Biochemist: The target is a DUF3253 domain-containing protein from Cyclobacteriaceae, possibly one domain of a longer chain, and the binder is a nanobody. Numbering runs sequentially along each chain.
Target sequence: MSVEVLRTAIMDFCRRRKKKTFCPSEVVRQLFPQDWELFMPDIREEMMQMYREGLIELTQKGNPIDPNQNPGGPVRISGLAKPK
Starting nanobody: QVQLVETGGGLVQPGGSLRLSCAASGFQFDRVIAGWARQVPGKGLEWVSYIFPDGFIFYQDSVKGRFTISRDNAKSTVYLQMNSLKPEDTAVYYCATISYFKGKYRLQYSWGQGTQVTVSS

Predicted starting complex, target first:
């Protein structure tokens, strides 16, 4: 388990939202309510690292993101879904 | 000068309880995330629990229902009540705070010196 509060917060959101997706901005709004915008680059970097490690799912416009590419624009985070 | 001082560690038998305290000085405590991480022998450092300024709380799954974090902003203190202790809870427990400085765009982690908790029959 990483000692990184952003990673831990993302995982906590995944647990609380179950199968529902959420925006990375929701996480930093919780952590840093007065200055959340300043941490958008940090949370996006952490979410991509977690995705490449296979810890979460990321989608953009409903489609899975290529883990070898950095997405342009908004993305949605969710916990791991079982294969269907 | 930011200082974090942990107290309350020790040796207990399985099933026992300990209460950790961390007194902070040198900064505004009510604006930071405060919490506890632990260094388990043979493993890396891991978050146990932390509490946000707005009162939101995280617990690691292995401690949910057994540990309770709280904060007293007037005393600049964070607490960890540890009940139903197990041998796998044996670790050095570190108090931590997480803050940032406007205009610096960087998370600032401050750590205590750690307090040993040993759970052994």
Every structure and outcome here is computed, not measured; the effect of each sequence change is inferred from how a structure prediction model scores the interface. First edit: Phe52 to Ile, in CDR2. Claim: this mutant and the template bind the target about equally. True or false?

Structural biologist: False; the mutant is predicted to bind much better, so Ile52 enters the template. Phe52 packs against the target's Leu31, and Ile52 keeps that contact. Nearby, the binder's Trp47 gains Thr8 and Phe58 gains Asp12, while Tyr50 moves its packing from Thr8 to Leu31. My inference is that a compact side chain suits this spot better than a large aromatic ring.

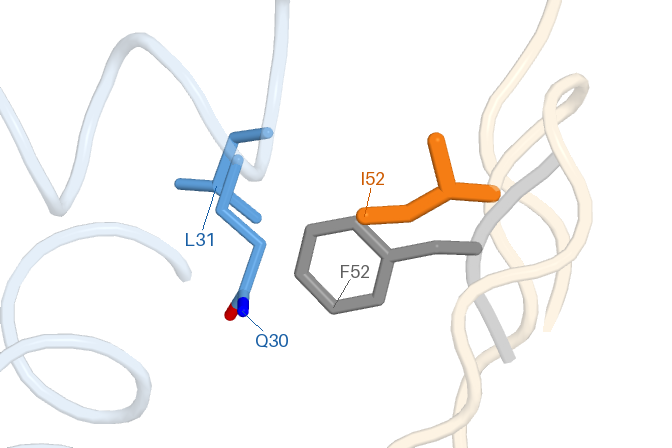
Phe52 to Ile, with the old side chain in gray, the new one in orange and target residues Gln30 and Leu31 in blue. These views use one predicted model apiece and draw its polar contacts as dashes; the text follows the consensus of the predictions, so the two can differ.

Biochemist: Next, a double mutant in CDR2: Ile52 to Trp with Tyr59 to Glu. Which way does the pair shift affinity?

Structural biologist: Downward, and by a lot, in the prediction; the template keeps Ile52 and Tyr59. Ile52 packs on Leu31, while Tyr59 only grazes the target's Arg15. The model can't place the mutant convincingly, so there are no new contacts to read. Trp52 may simply be too bulky beside Leu31, but the two edits can't be separated.

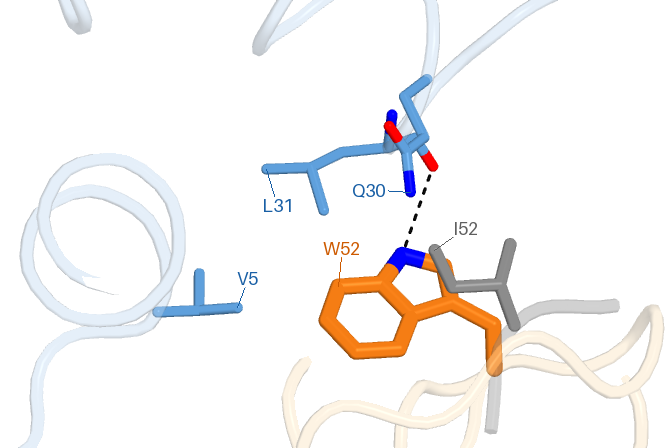
Ile52 to Trp, shown with target residues Val5, Gln30 and Leu31.

Biochemist: Now Ile33 to Ser in CDR1 together with Phe56 to Asp in CDR2. I'd welcome your opinion: does the pair push affinity up or down?

Structural biologist: Down, with a large predicted loss; both edits are dropped. In the template, Ile33 packs on the target's Phe32 and Phe56 on its Gln30. The mutant has no reliable placement. Both edits swap a hydrophobic side chain for a small polar or charged one, which probably weakens the packing, though the pair doesn't show which edit matters more.

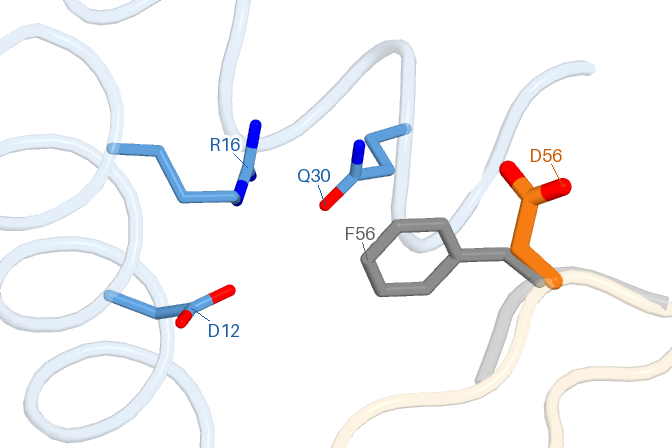
Phe56 to Asp, with the mutant laid onto the earlier design's pose, near target residues Asp12, Arg16 and Gln30.

Biochemist: Suppose Phe56 to Trp, in CDR2, and Tyr100 to Leu, in CDR3, were present together. Would this be a poorer binder?

Structural biologist: Yes, a much poorer one by prediction, and the template is unchanged. Trp56 keeps Gln30 and adds Arg16. Tyr100 packs on the target's Phe32, Asp35 and Phe39 and hydrogen-bonds to Asp35; Leu100 keeps only the packing on Asp35 and Phe39. The binder's Lys102 also loses its salt bridge with Asp35, while Arg31 gains a hydrogen bond to Gln34. Leu can't replace Tyr's polar contact, which may be part of the cost.

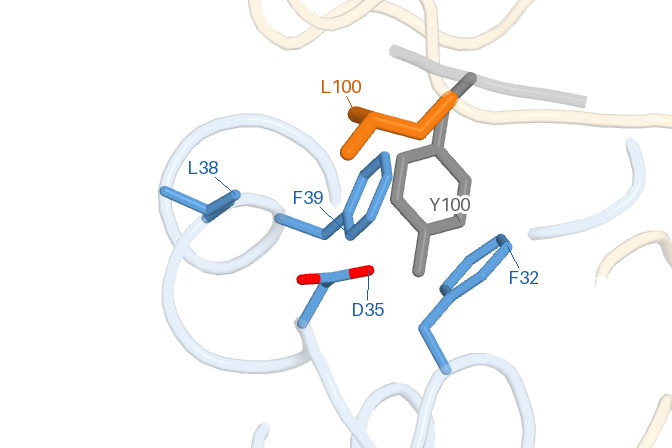
Tyr100 to Leu, with target residues Phe32, Asp35, Leu38 and Phe39.

Biochemist: Take position 100 by itself, then: Tyr100 to Ile. Describe the binding consequence.

Structural biologist: Decline, as predicted, so Tyr100 stays. This one is informative because Ile100 still packs on Phe32, Asp35 and Phe39. What goes is the hydrogen bond to Asp35, along with packing between the binder's Asp61 and the target's Arg15. The likely reading is that hydrophobic contact alone isn't enough here.

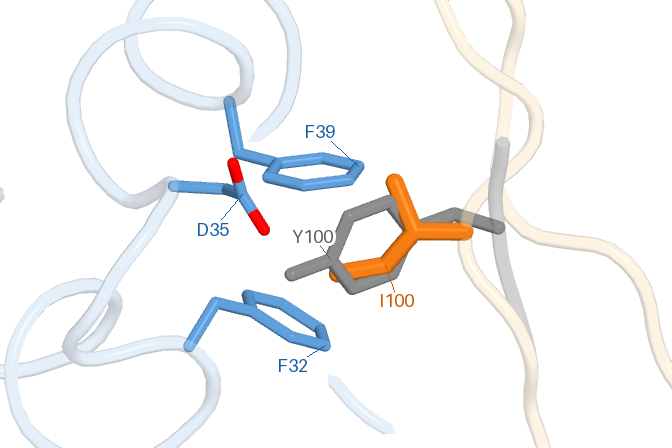
Tyr100 to Ile, with target residues Phe32, Asp35 and Phe39.

Biochemist: Phe58 to Tyr in CDR2, plus Leu107 to Ser in CDR3. Would this pair disrupt binding?

Structural biologist: Yes, the model expects severe disruption, and neither edit is kept. Phe58 packs on the target's Thr8 and Asp12, and Leu107 on Leu6, Phe32 and Phe39. No trustworthy pose comes back for the mutant. Ser107 is too small and polar to replace Leu's hydrophobic contact, a plausible cause, but Tyr58 can't be cleared or blamed from this pair.

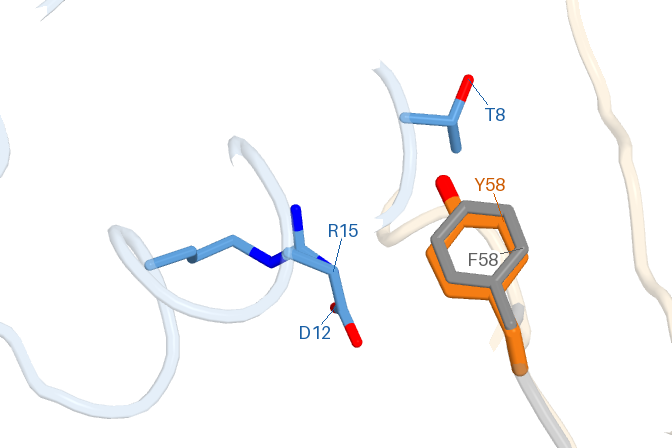
Phe58 to Tyr, with the mutant laid onto the earlier design's pose, near target residues Thr8, Asp12 and Arg15.

Biochemist: Back to position 100, now Tyr100 to Asn. Claim: mutant and template bind about equally. True or false?

Structural biologist: False; the mutant is predicted to bind worse, and Tyr100 remains. Asn100 touches only Phe39, giving up Phe32 and both kinds of contact with Asp35. Lys102 loses its salt bridge with Asp35 too, although Trp47 picks up Val5. Asn is polar but lacks the aromatic ring, so it probably can't cover this hydrophobic patch.

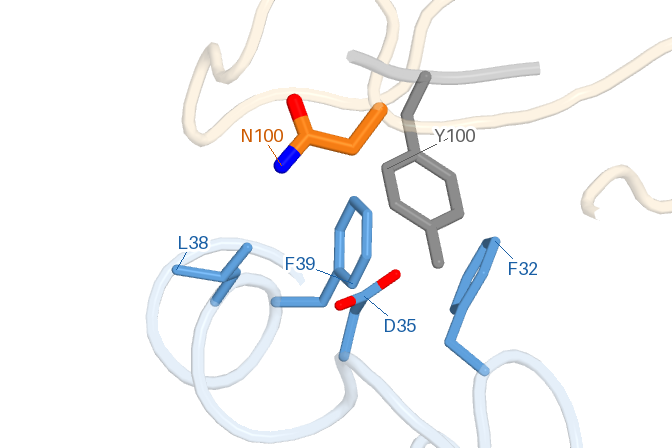
Tyr100 to Asn, with target residues Phe32, Asp35, Leu38 and Phe39.

Biochemist: Further along CDR3, Tyr105 to Asp. In which direction does affinity move?

Structural biologist: Neither, as far as the prediction can tell; the template keeps Tyr105. Tyr105 packs on the target's Leu38. Asp105 loses that and sits near Asp42, which carries the same charge. One might expect a penalty, so the flat result suggests that this position contributes little.

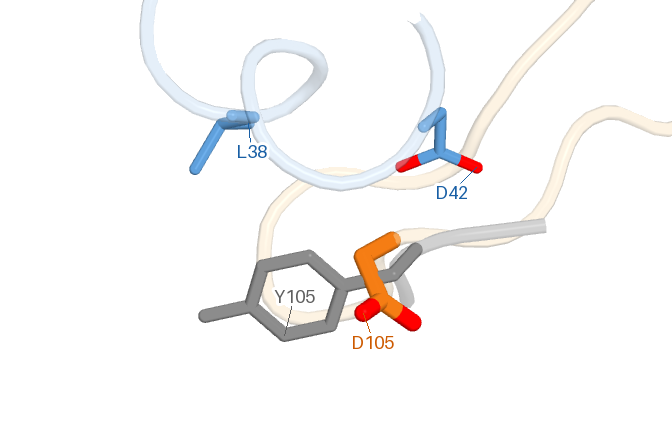
Tyr105 to Asp, with target residues Leu38 and Asp42.

Biochemist: Tyr109 to Phe, also in CDR3, removes just a hydroxyl. Your opinion: up or down?

Structural biologist: Down, and steeply, in the model's estimate; Tyr109 stays. Its side chain hydrogen-bonds to the target's Glu4 and to the backbone of Val5. Phe109 can make neither bond, and the mutant can't be positioned with confidence. Since this is a single edit, the lost hydroxyl is the probable cause.

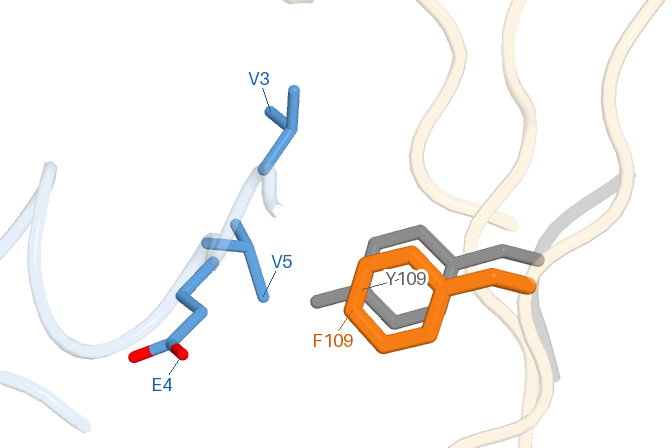
Tyr109 to Phe, with target residues Val3, Glu4 and Val5.

Biochemist: Suppose Lys102 to Arg were present in CDR3. Would the binder become poorer?

Structural biologist: No, about as good as before, by prediction, and the template retains Lys102. Lys102 forms a salt bridge with Asp35; Arg102 keeps it and packs on the same residue. Elsewhere, Asp61 loses its packing on Arg15, and Tyr109 its hydrogen bond to Glu4. Keeping the positive charge likely explains why so little changes.

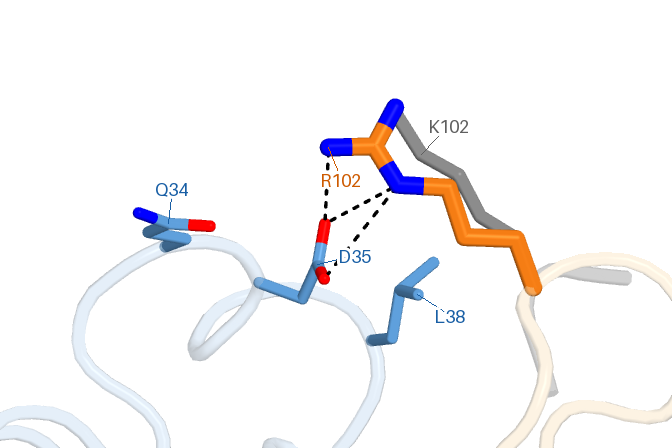
Lys102 to Arg, with target residues Gln34, Asp35 and Leu38.

Biochemist: Two CDR2 edits at once: Ile52 to His and Phe56 to Lys. A verdict on the consequence?

Structural biologist: Decline, and a large one in the prediction; the template is unaltered. Ile52 packs on Leu31 and Phe56 on Gln30, whereas the mutant yields no dependable pose. Both replacements are more polar, which may cost packing along this edge, but their effects can't be told apart.

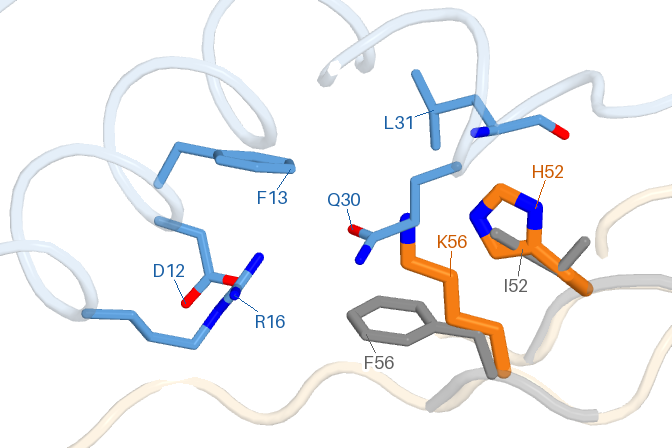
Ile52 to His and Phe56 to Lys, with the mutant laid onto the earlier design's pose, near target residues Asp12, Phe13, Arg16, Gln30 and Leu31.

Biochemist: Another CDR2 pair: Ile52 to Thr and Phe58 to Met. Would it disrupt binding?

Structural biologist: No, it is predicted to enhance binding, and both edits join the template. Thr52 still packs on Leu31. Met58 keeps Phe58's contacts with Thr8 and Asp12 and adds Ala9. The binder's Arg31 now packs on and hydrogen-bonds to Gln34 and forms a salt bridge with Asp35. In exchange, Tyr50 loses Leu31 and Asp61 loses Arg15. Met's flexible, hydrophobic chain may suit the helix surface, though the gain belongs to the pair.

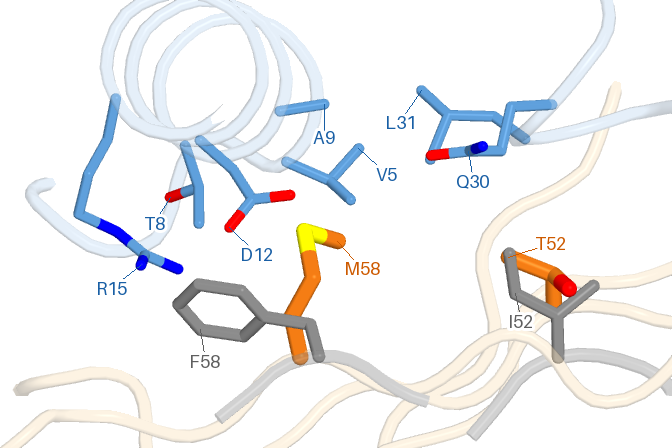
Ile52 to Thr and Phe58 to Met, with target residues Val5, Thr8, Ala9, Asp12, Arg15, Gln30 and Leu31.

Biochemist: In CDR3, Ile98 to Val. Claim: the mutant matches the template. True or false?

Structural biologist: True; the two are predicted to bind about equally, and Ile98 stays. Val98 packs on the target's Val5 and Phe32 just as Ile98 does. Tyr109 loses a hydrogen bond to the backbone of Val3 but gains packing on Glu4. The similar size and hydrophobicity of Val and Ile probably account for the result.

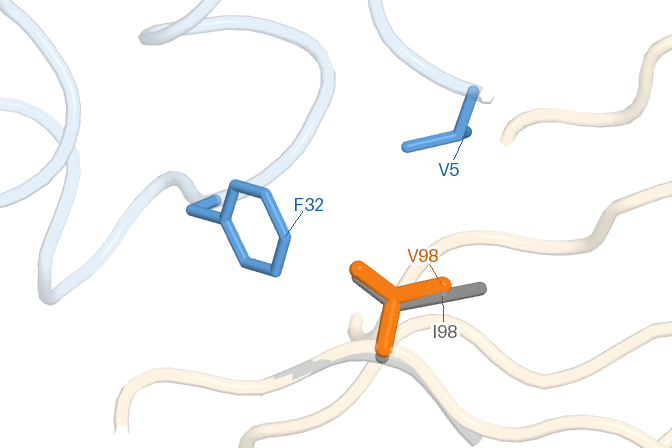
Ile98 to Val, with target residues Val5 and Phe32.

Biochemist: Two more CDR3 edits, Phe101 to Ser and Tyr105 to Arg. Which way does affinity shift?

Structural biologist: Upward, according to the prediction, so Ser101 and Arg105 enter the template. The contacts don't explain it: in the current template neither residue holds a steady contact with the target, and neither replacement does. The one recorded change is a loss, the binder's Pro53 leaving the target's Pro33. Nor can the benefit be divided between the edits.

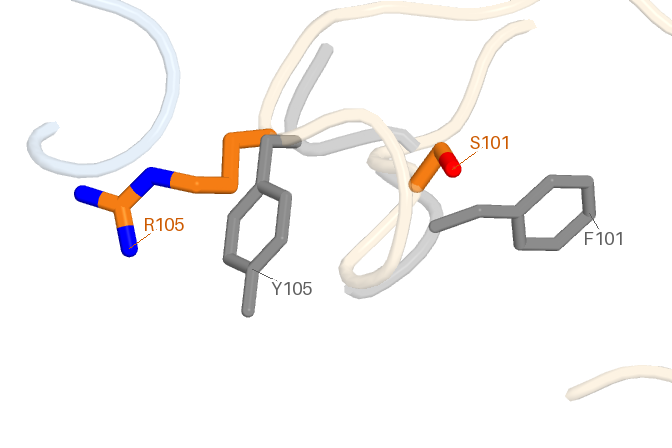
Phe101 to Ser and Tyr105 to Arg, with no target residue close enough to be drawn.

Biochemist: In CDR1, Arg31 to Lys with Ile33 to Ser. Up or down, in your opinion?

Structural biologist: Down, the model suggests, and the template keeps Arg31 and Ile33. Arg31 packs on Gln34 and Asp35, with a hydrogen bond to the first and a salt bridge to the second; Lys31 only packs on Gln34. Ile33 packs on Val5, Leu31 and Phe32, while Ser33 instead hydrogen-bonds to the backbone of Leu31. Met58 loses Ala9, and the contacts gained by Trp47, Tyr50 and Pro53 don't offset the decline. Lost hydrophobic packing at 33 may contribute, but the pair leaves the shares open.

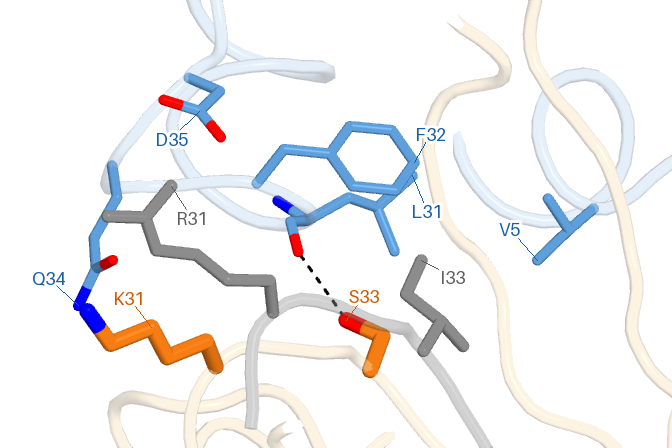
Arg31 to Lys and Ile33 to Ser, with target residues Val5, Leu31, Phe32, Gln34 and Asp35.

Biochemist: Suppose Phe56 to Tyr, in CDR2, and Ile98 to Phe, in CDR3, were both present. A poorer binder?

Structural biologist: No, about as good as before, by prediction, and neither edit is adopted. Tyr56 keeps Gln30 and adds hydrogen bonds to Asp12 and Arg16. Phe98 keeps Val5 but loses Phe32, which Leu107 picks up, and Tyr109 loses its hydrogen bond to the backbone of Val5. These gains and losses may roughly cancel.

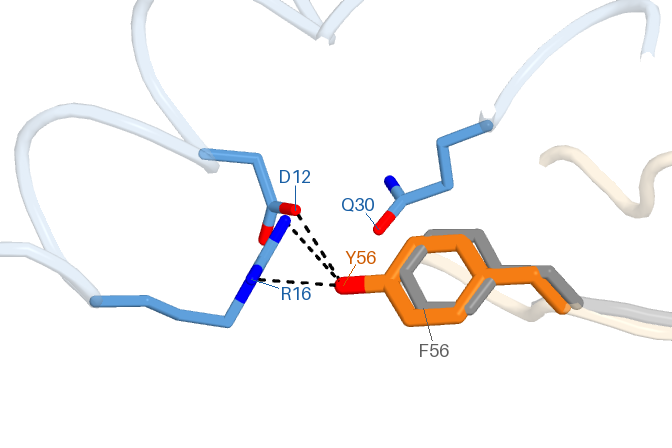
Phe56 to Tyr, with target residues Asp12, Arg16 and Gln30.

Biochemist: Which design stands at the end?

Structural biologist: The template with Thr52, Met58, Ser101 and Arg105, predicted to bind far better than the starting nanobody.
Final sequence: QVQLVETGGGLVQPGGSLRLSCAASGFQFDRVIAGWARQVPGKGLEWVSYITPDGFIMYQDSVKGRFTISRDNAKSTVYLQMNSLKPEDTAVYYCATISYSKGKRRLQYSWGQGTQVTVSS

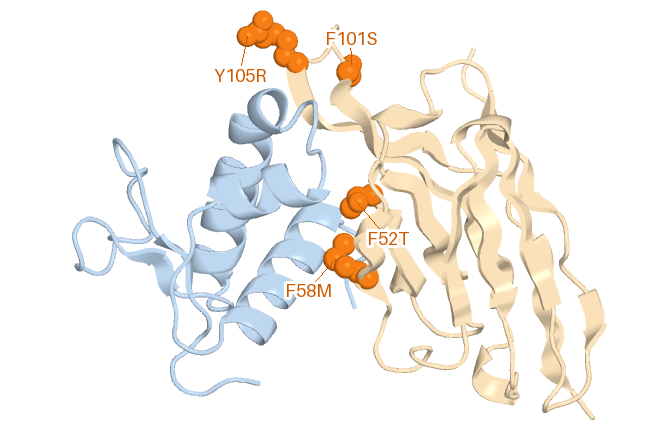
The whole final complex, with the target in pale blue, the binder in pale orange and the side chains that differ from the start as orange spheres.

Biochemist: So what does this target want from a binder?

Structural biologist: The predictions favor a hydrophobic core with a few well-placed polar contacts. At 52, beside Leu31, they favor something compact, Ile or Thr; Trp and His appear only in failed pairs. At 58, Met does well against Thr8, Ala9 and Asp12, in a pair. Position 98 needs a hydrophobic side chain for Val5, and Ile or Val serves equally. Ile33 and Leu107 look worth keeping hydrophobic, since Ser appears only in losing pairs at both.

Tyr109 is the clearest requirement: without its hydroxyl, the prediction collapses. Tyr100 is best left alone as well, since Ile and Asn each do worse on their own. An aromatic at 56 seems sensible: Tyr is tolerated in a pair, while Asp and Lys occur only in failures. Trp fails there too, but alongside an unfavorable kind of change at 100.

Near Asp35, a positive charge at 102 is favored, as either Lys or Arg, and Arg31 also reaches that residue in the final model. Position 105 is permissive, and the benefit of Arg there with Ser101 remains unexplained. Above all, avoid polar replacements in the packed core and the loss of Tyr109's hydroxyl.